Researcher: The target is a bacterial DUF1292 domain-containing protein: MAKKSKEQSFALCIENKECEDLEKRKIYRVLPDDEATQEGYLRIVDDSGEDYLYPESYFVLVELPREAQDALQIAS

The starting antibody Fv is: VH: QVQLVQSGAEVKKPGASVKVSCKAFGYTFTIHGIHWVRQAPGQGLEWVGWIKPYSGETNYAQKFQGRVTMTRDTSISTAYMELSRLRSDDTAVYYCAREGPIPSGLDIWGQGTMVTVSS VL: DIQMTQSPSSVSASVGDRVTIACRASESISSKLNWYQQRPGKAPQLLIYAASKLQSGVPSRFSGSGSGTDFTLTINSLQPEDFATYYCQQYYSSSWTFGGGTKLEIK

This is the structural model for those sequences.
């Protein structure tokens, strides 16, 4: 059946060297982008509300329960 | 080598439309934003808009809203800009340019396409 | 739209000189400002991003500074290849804007 995968993936920022738009210890929404992942990037919705690619190594992927998503106002 | 190659010069009459192409080489086309910037003869740079090849999402400068359409064909790594209802003050060199995957500015530029609009 | 005002519109200088170009935004843009160099007949090239960070391959004689509304591009010890037009550009807003340019001419 239909491909339904990482619709609400999240990443904890652990590094922001040369990436001023990122805040360490902040959680961001991750959009699916296999070609970006192959290049070593995650597609992140940053504080501008737009999605950009950032180094994958700057993040740890995290699972967020619905309650945490709502409390952080990070749900898509 | 990483480069953007644009279609050739165009001469148009007022009221016509023009479609400029921008073919990407040497990098993964879908992971970089594509911007269009124009420069009228002897003038400065003017941002027209961007397209995200990843999704096809676009954003246009207010003055071009309703007259410009940006599209892409990911199968041939090519972006397009179409400008309709041309007028003489649309005469300019039109550049496509790549934004880095990290928000960092326009790091690769095409060679430019001269569009001349004259009656 | 955020207006970007560059000054001066042109400047004459000699090889070896230090040159400073100013760019002012009509409202705060944080540090979301780029600088570009355009040699005659060529496409622009990125010099500085995020107000102060040098693009790869750009000589260290170029530097950028500023935050908020007031930004500066400095070229220490001008070289012959530096005679060009320089543009600032903000990306704080989703609608990007360029400054009017500063033409650097040989004296």
């Amino acid at each position: 059946m239909a491909k339904k995968s990482k619709e609400q993936s999240f990443a904890l920022c652990i590094e922001n060297k040369e990436c001023e738009d990122l805040e360490k210890r902040k959680i961001y929404r991750v959009l699916p982008d296999d070609e970006a992942t192959q290049e070593g990037y995650l597609r992140i919705v940053d504080d501008s509300g737009e999605d950009y690619l950032y180094p994958e190594s700057y993040f740890v992927l995290v699972e967020l329960p619905r309650e945490a998503q709502d409390a952080l106002q990070i749900a898509s | 080598q990483v480069q953007l190659v644009q279609s050739g010069a165009e001469v148009k009459k007022p009221g016509a439309s023009v479609k400029v192409s921008c073919k990407a080489f040497g990098y993964t086309f879908t992971i970089h934003g594509i911007h269009w910037v124009r420069q009228a003869p002897g003038q400065g740079l003017e941002w027209v808009g961007w397209i995200k090849p990843y999704s096809g999402e676009t954003n246009y400068a207010q003055k071009f809203q309703g007259r410009v359409t940006m599209t892409r064909d990911t199968s041939i790594s090519t972006a397009y800009m179409e400008l309709s209802r041309l007028r003489s003050d649309d005469t300019a060199v039109y550049y496509c340019a790549r934004e880095g995957p990290i928000p960092s500015g326009l790091d690769i530029w095409g060679q430019g396409t001269m569009v001349t609009v004259s009656s | 739209d955020i207006q970007m005002t560059q000054s001066p519109s042109s400047v004459s200088a000699s090889v070896g000189d230090r040159v400073t170009i100013a760019c002012r935004a009509s409202e705060s843009i944080s540090s979301k400002l780029n600088w570009y160099q355009q040699r005659p007949g060529k496409a622009p090239q990125l010099l500085i991003y995020a107000a102060s960070k040098l693009q790869s391959g750009v000589p260290s004689r170029f530097s950028g500074s500023g935050s908020g509304t007031d930004f500066t591009l400095t070229i220490n010890s001008l070289q012959p290849e530096d005679f060009a037009t320089y543009y600032c550009q903000q990306y704080y807003s989703s609608s990007w804007t360029f400054g009017g340019g500063t033409k650097l001419e040989i004296k």

Modeller: All structures and binding outcomes here are computed predictions, not measurements.

Researcher: Numbering each chain sequentially, VH P101 in CDR-H3 rests against target Y41 and L53 and shares a backbone hydrogen bond with L53. What does P101Y do to binding?

Modeller: Nothing notable; predicted binding holds steady, and the parent sequence stays. Tyrosine touches both residues and hydrogen-bonds to target E39, but losing the backbone bond may offset that gain.

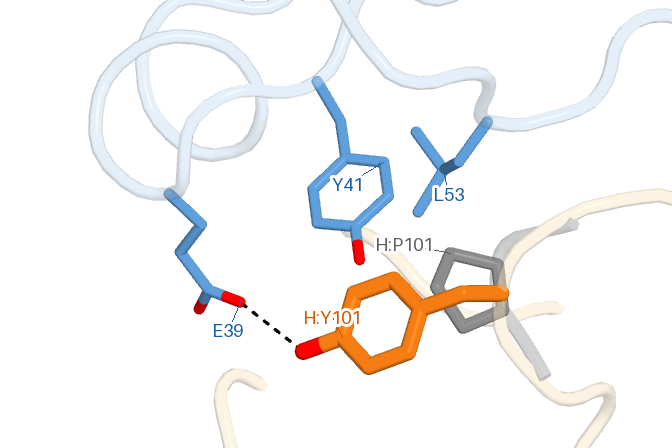
VH P101Y beside target E39, Y41 and L53, with the old side chain gray, the new one orange and target residues blue. Here and below, any dashes link polar atoms that lie close in one sampled model; some don't hold up in repeat predictions, and the text doesn't count them.

Researcher: Should I expect VH P101I, at that same Y41 and L53 patch of the target, to boost binding?

Modeller: Yes, a boost is predicted, and this mutant becomes the parent sequence. Isoleucine meets both residues, although VH 101 and 102 lose their backbone bonds to target L53. Its branched, nonpolar side chain may fit the patch better.

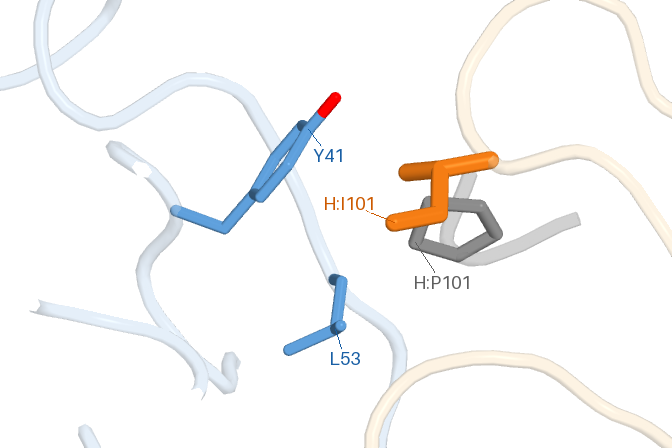
VH P101I beside target Y41 and L53.

Researcher: VH I102 now touches target P55. Is binding preserved, improved, or reduced following I102P?

Modeller: Improved, in the prediction, so the substitution carries forward. Proline lies against target C19 and Y54, and VH P103 regains contact with target Y52 and Y54. A stiffer loop may present both prolines to this surface.

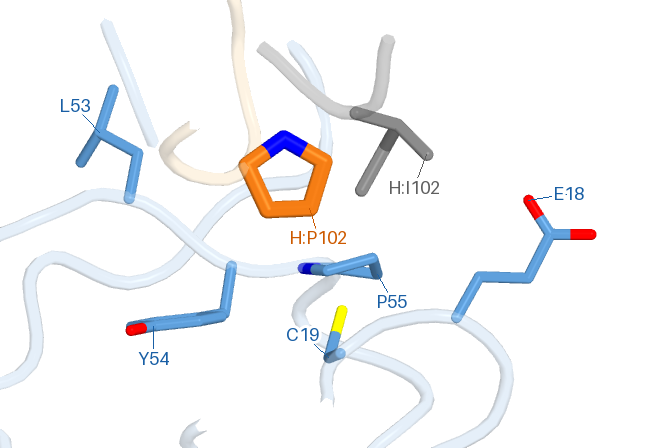
VH I102P near target C19, Y54 and P55.

Researcher: With VH P102 against target C19 and Y54, does P102W tighten or loosen the modelled complex?

Modeller: It loosens it greatly, so proline stays. Tryptophan reaches target C19, Y54 and P55, but VH P103 loses target Y54 and VH I31 loses target Y41. Its bulk probably disturbs the surrounding fit.

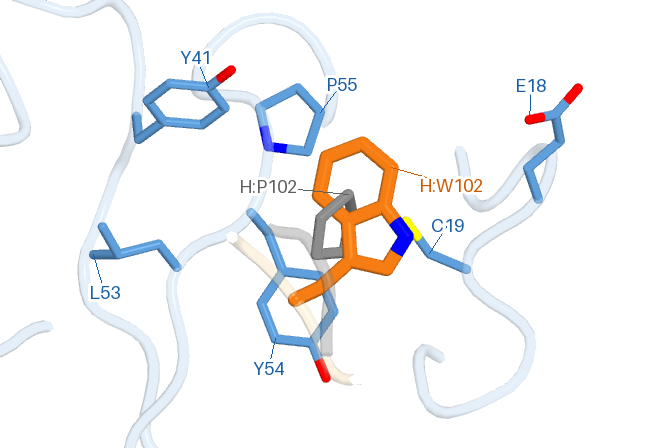
VH P102W near target C19, Y41, Y54 and P55.

Researcher: VH K52 in CDR-H2 forms salt bridges with target E50 and D51 and bonds to the D51 backbone. Give me a call on K52N: keep, cut, or indifferent?

Modeller: Cut; predicted binding worsens sharply. Asparagine hydrogen-bonds to target D51, but both salt bridges disappear. This acidic pair probably needs a positive partner, especially with the negative VH E57 close by.

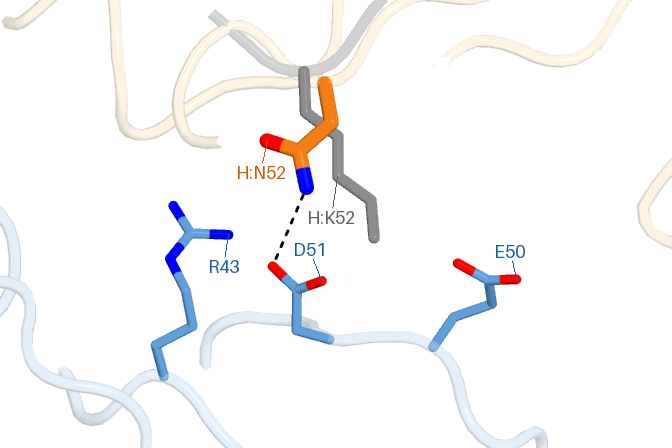
VH K52N near target R43, E50 and D51.

Researcher: VH Y54 lies against target D33 and R43 and hydrogen-bonds to the backbone of target P32. Estimate whether Y54S improves, impairs, or maintains binding.

Modeller: It is expected to impair binding severely. Serine only grazes target D33 and R43, and the bond to P32 is gone. It has a hydroxyl but apparently lacks the reach and broad face of the tyrosine ring.

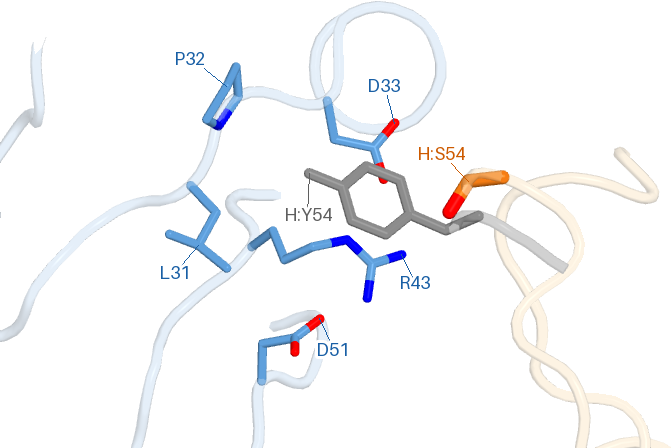
VH Y54S near target P32, D33 and R43.

Researcher: VH I101 contacts target Y41 and L53. What does I101F do to binding?

Modeller: It greatly weakens predicted binding. Phenylalanine touches the same pair, but VH P102 loses target C19, VH P103 loses target Y52, and VH I31 loses target Y41. The ring seems to fit at its neighbours' expense.

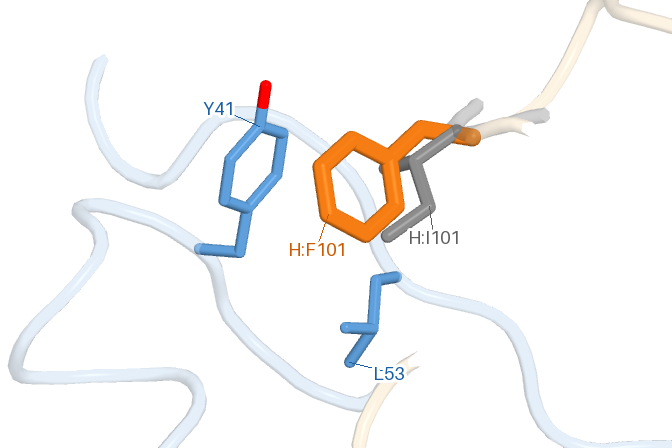
VH I101F beside target Y41 and L53.

Researcher: VH T28 in CDR-H1 touches E35 and hydrogen-bonds to E39 on a target helix. Should I expect T28H to boost binding?

Modeller: No, expect a decline. Histidine bonds to target E39 and leans against it, but gives up E35. The smaller threonine may sit better along the helix.

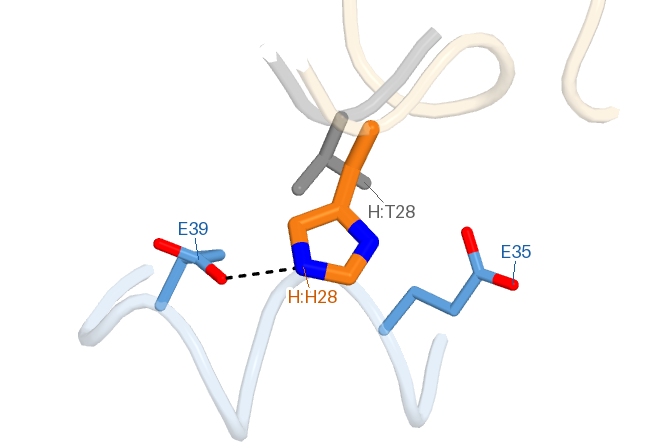
VH T28H beside target E35 and E39.

Researcher: VH I101P restores the starting residue where isoleucine meets target Y41 and L53. Is binding preserved, improved, or reduced?

Modeller: Much reduced, in the model. Proline touches the same two residues, so the contacts don't explain the drop. Three consecutive prolines might constrain the loop unfavorably.

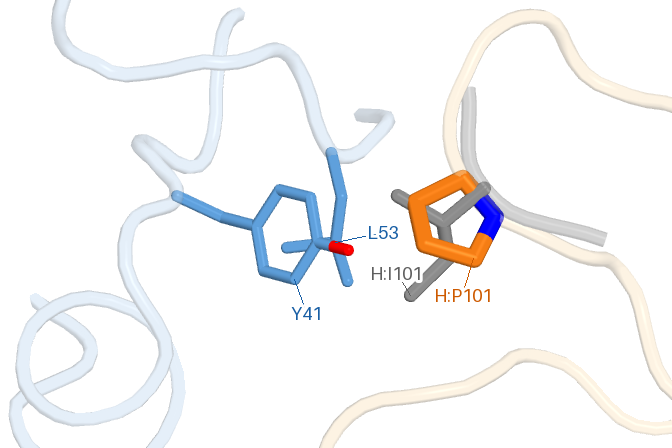
VH I101P beside target Y41 and L53.

Researcher: VH K52 pairs with target E50 and D51. In the computational model, does K52Y tighten or loosen the complex?

Modeller: It loosens it substantially. Tyrosine instead contacts and hydrogen-bonds to target D33 and R43, and the antibody shifts, shedding some CDR-H1 contacts. As with asparagine, the missing positive charge is the likely cause.

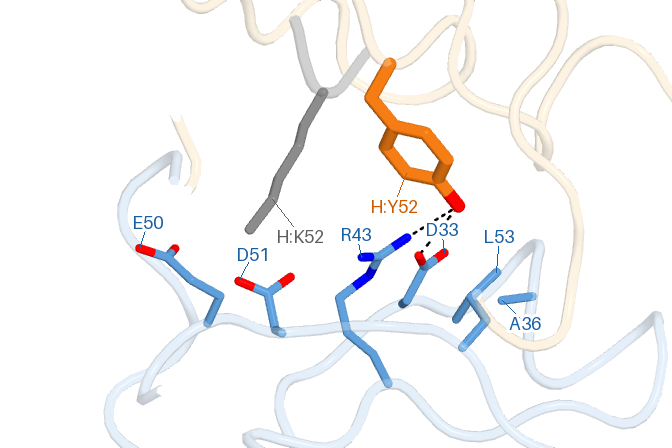
VH K52Y near target D33, R43, E50 and D51.

Researcher: VH I31 sits between the target's helix residues E35, A36 and E39 and its strand residues Y41 and L53. Your call on I31P: keep, cut, or indifferent?

Modeller: Cut; computed binding is far worse. That packing disappears, and proline makes only a backbone hydrogen bond to target R43. It probably cannot reach far enough to fill the space.

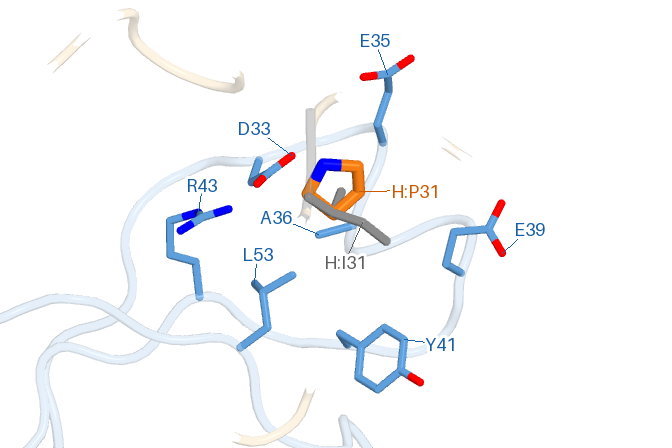
VH I31P near target E35, A36, E39, Y41, R43 and L53.

Researcher: Estimate whether VH I31F, replacing that same isoleucine between helix and strands, improves, impairs, or maintains binding.

Modeller: It is predicted to improve binding, and this mutant becomes the parent sequence. Phenylalanine retains target E35, A36, E39, Y41 and L53, plausibly filling the space more fully. Hydrogen bonds also rearrange: VH T28 loses its bond to target E39, while VH T30 trades its bond to target E35 for a backbone bond to R43.

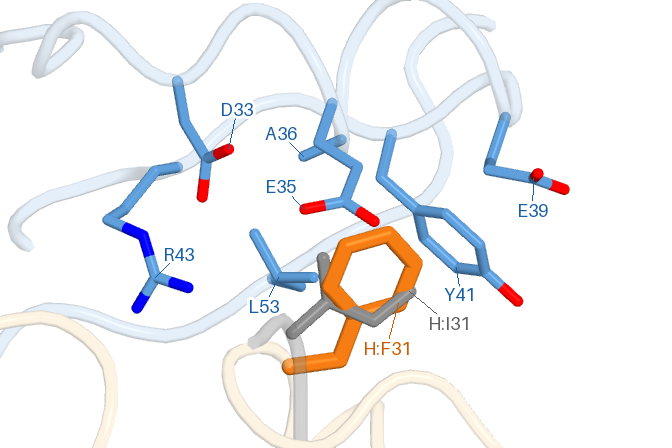
VH I31F near target E35, A36, E39, Y41 and L53.

Researcher: With VH F31 covering those helix and strand residues, what does F31G do to binding?

Modeller: It weakens predicted binding drastically. The model cannot place this mutant reliably, so its contacts are unknown. Removing the side chain presumably takes away an anchor.

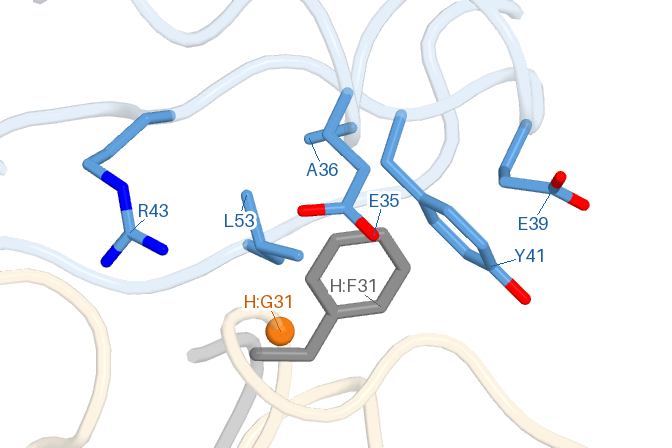
VH F31G with target E35, A36, E39, Y41 and L53.

Researcher: In the parent sequence with VH F31, VH I101 still touches target Y41 and L53. Should I expect I101P to boost binding here?

Modeller: No, expect a decline. Proline makes no consistent target contact, and VH P103 moves from target Y52 and Y54 to C19. Isoleucine appears to seat the loop better in this background too.

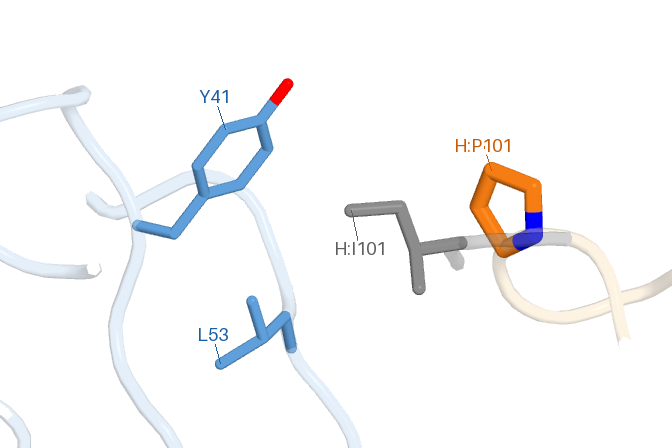
VH I101P in the VH F31 background, with target Y41 and L53.

Researcher: And if tryptophan replaces that isoleucine against target Y41 and L53? Is binding preserved, improved, or reduced following VH I101W?

Modeller: Greatly reduced, by prediction. Tryptophan lies against target C19, Y54 and P55 instead and bonds to the L53 backbone, while VH P102 loses target Y54. It seems too large for the original patch and intrudes on its neighbour's.

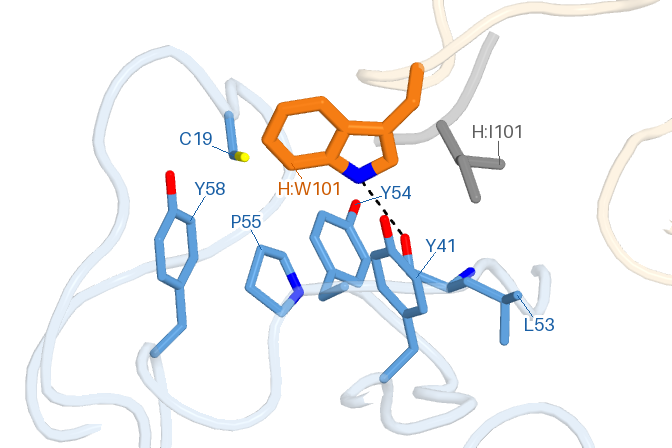
VH I101W near target C19, Y41, L53, Y54 and P55.

Researcher: Which design ranks best overall?

Modeller: The mutant combining VH I31F, P101I and I102P, with a confidently modelled interface and far better predicted binding than the start: VH: QVQLVQSGAEVKKPGASVKVSCKAFGYTFTFHGIHWVRQAPGQGLEWVGWIKPYSGETNYAQKFQGRVTMTRDTSISTAYMELSRLRSDDTAVYYCAREGIPPSGLDIWGQGTMVTVSS VL: DIQMTQSPSSVSASVGDRVTIACRASESISSKLNWYQQRPGKAPQLLIYAASKLQSGVPSRFSGSGSGTDFTLTINSLQPEDFATYYCQQYYSSSWTFGGGTKLEIK

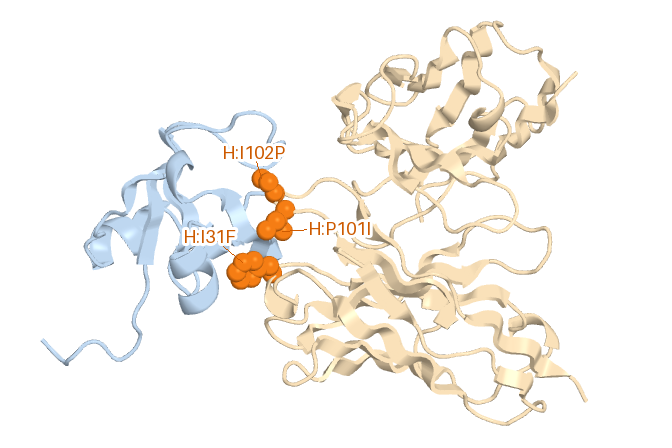
The final complex, with the target pale blue, the binder pale orange and VH F31, I101 and P102 as orange spheres.

Researcher: What does this target want from a binder?

Modeller: The predictions favor well-fitted nonpolar packing alongside charge pairing. VH 31 does best with a large hydrophobic side chain, phenylalanine, between the target's helix and strands. CDR-H3 does best with isoleucine at VH 101 against target Y41 and L53, followed by prolines covering target C19, Y52, Y54 and P55. Also favored are a positive lysine at VH 52 for target E50 and D51, tyrosine at VH 54 for target P32, D33 and R43, and a small threonine at VH 28. VL K32, K53 and Y91 meet the target's acidic loop at E18, E20 and D21, though no substitution tests them.

The predictions argue against proline or glycine at VH 31, losing the charge at VH 52, shrinking VH 54 and placing tryptophan at VH 102. Once VH P102 is present, they also disfavor proline, phenylalanine or tryptophan at VH 101. Extra bulk seems to help only where neighbouring residues can keep their packing.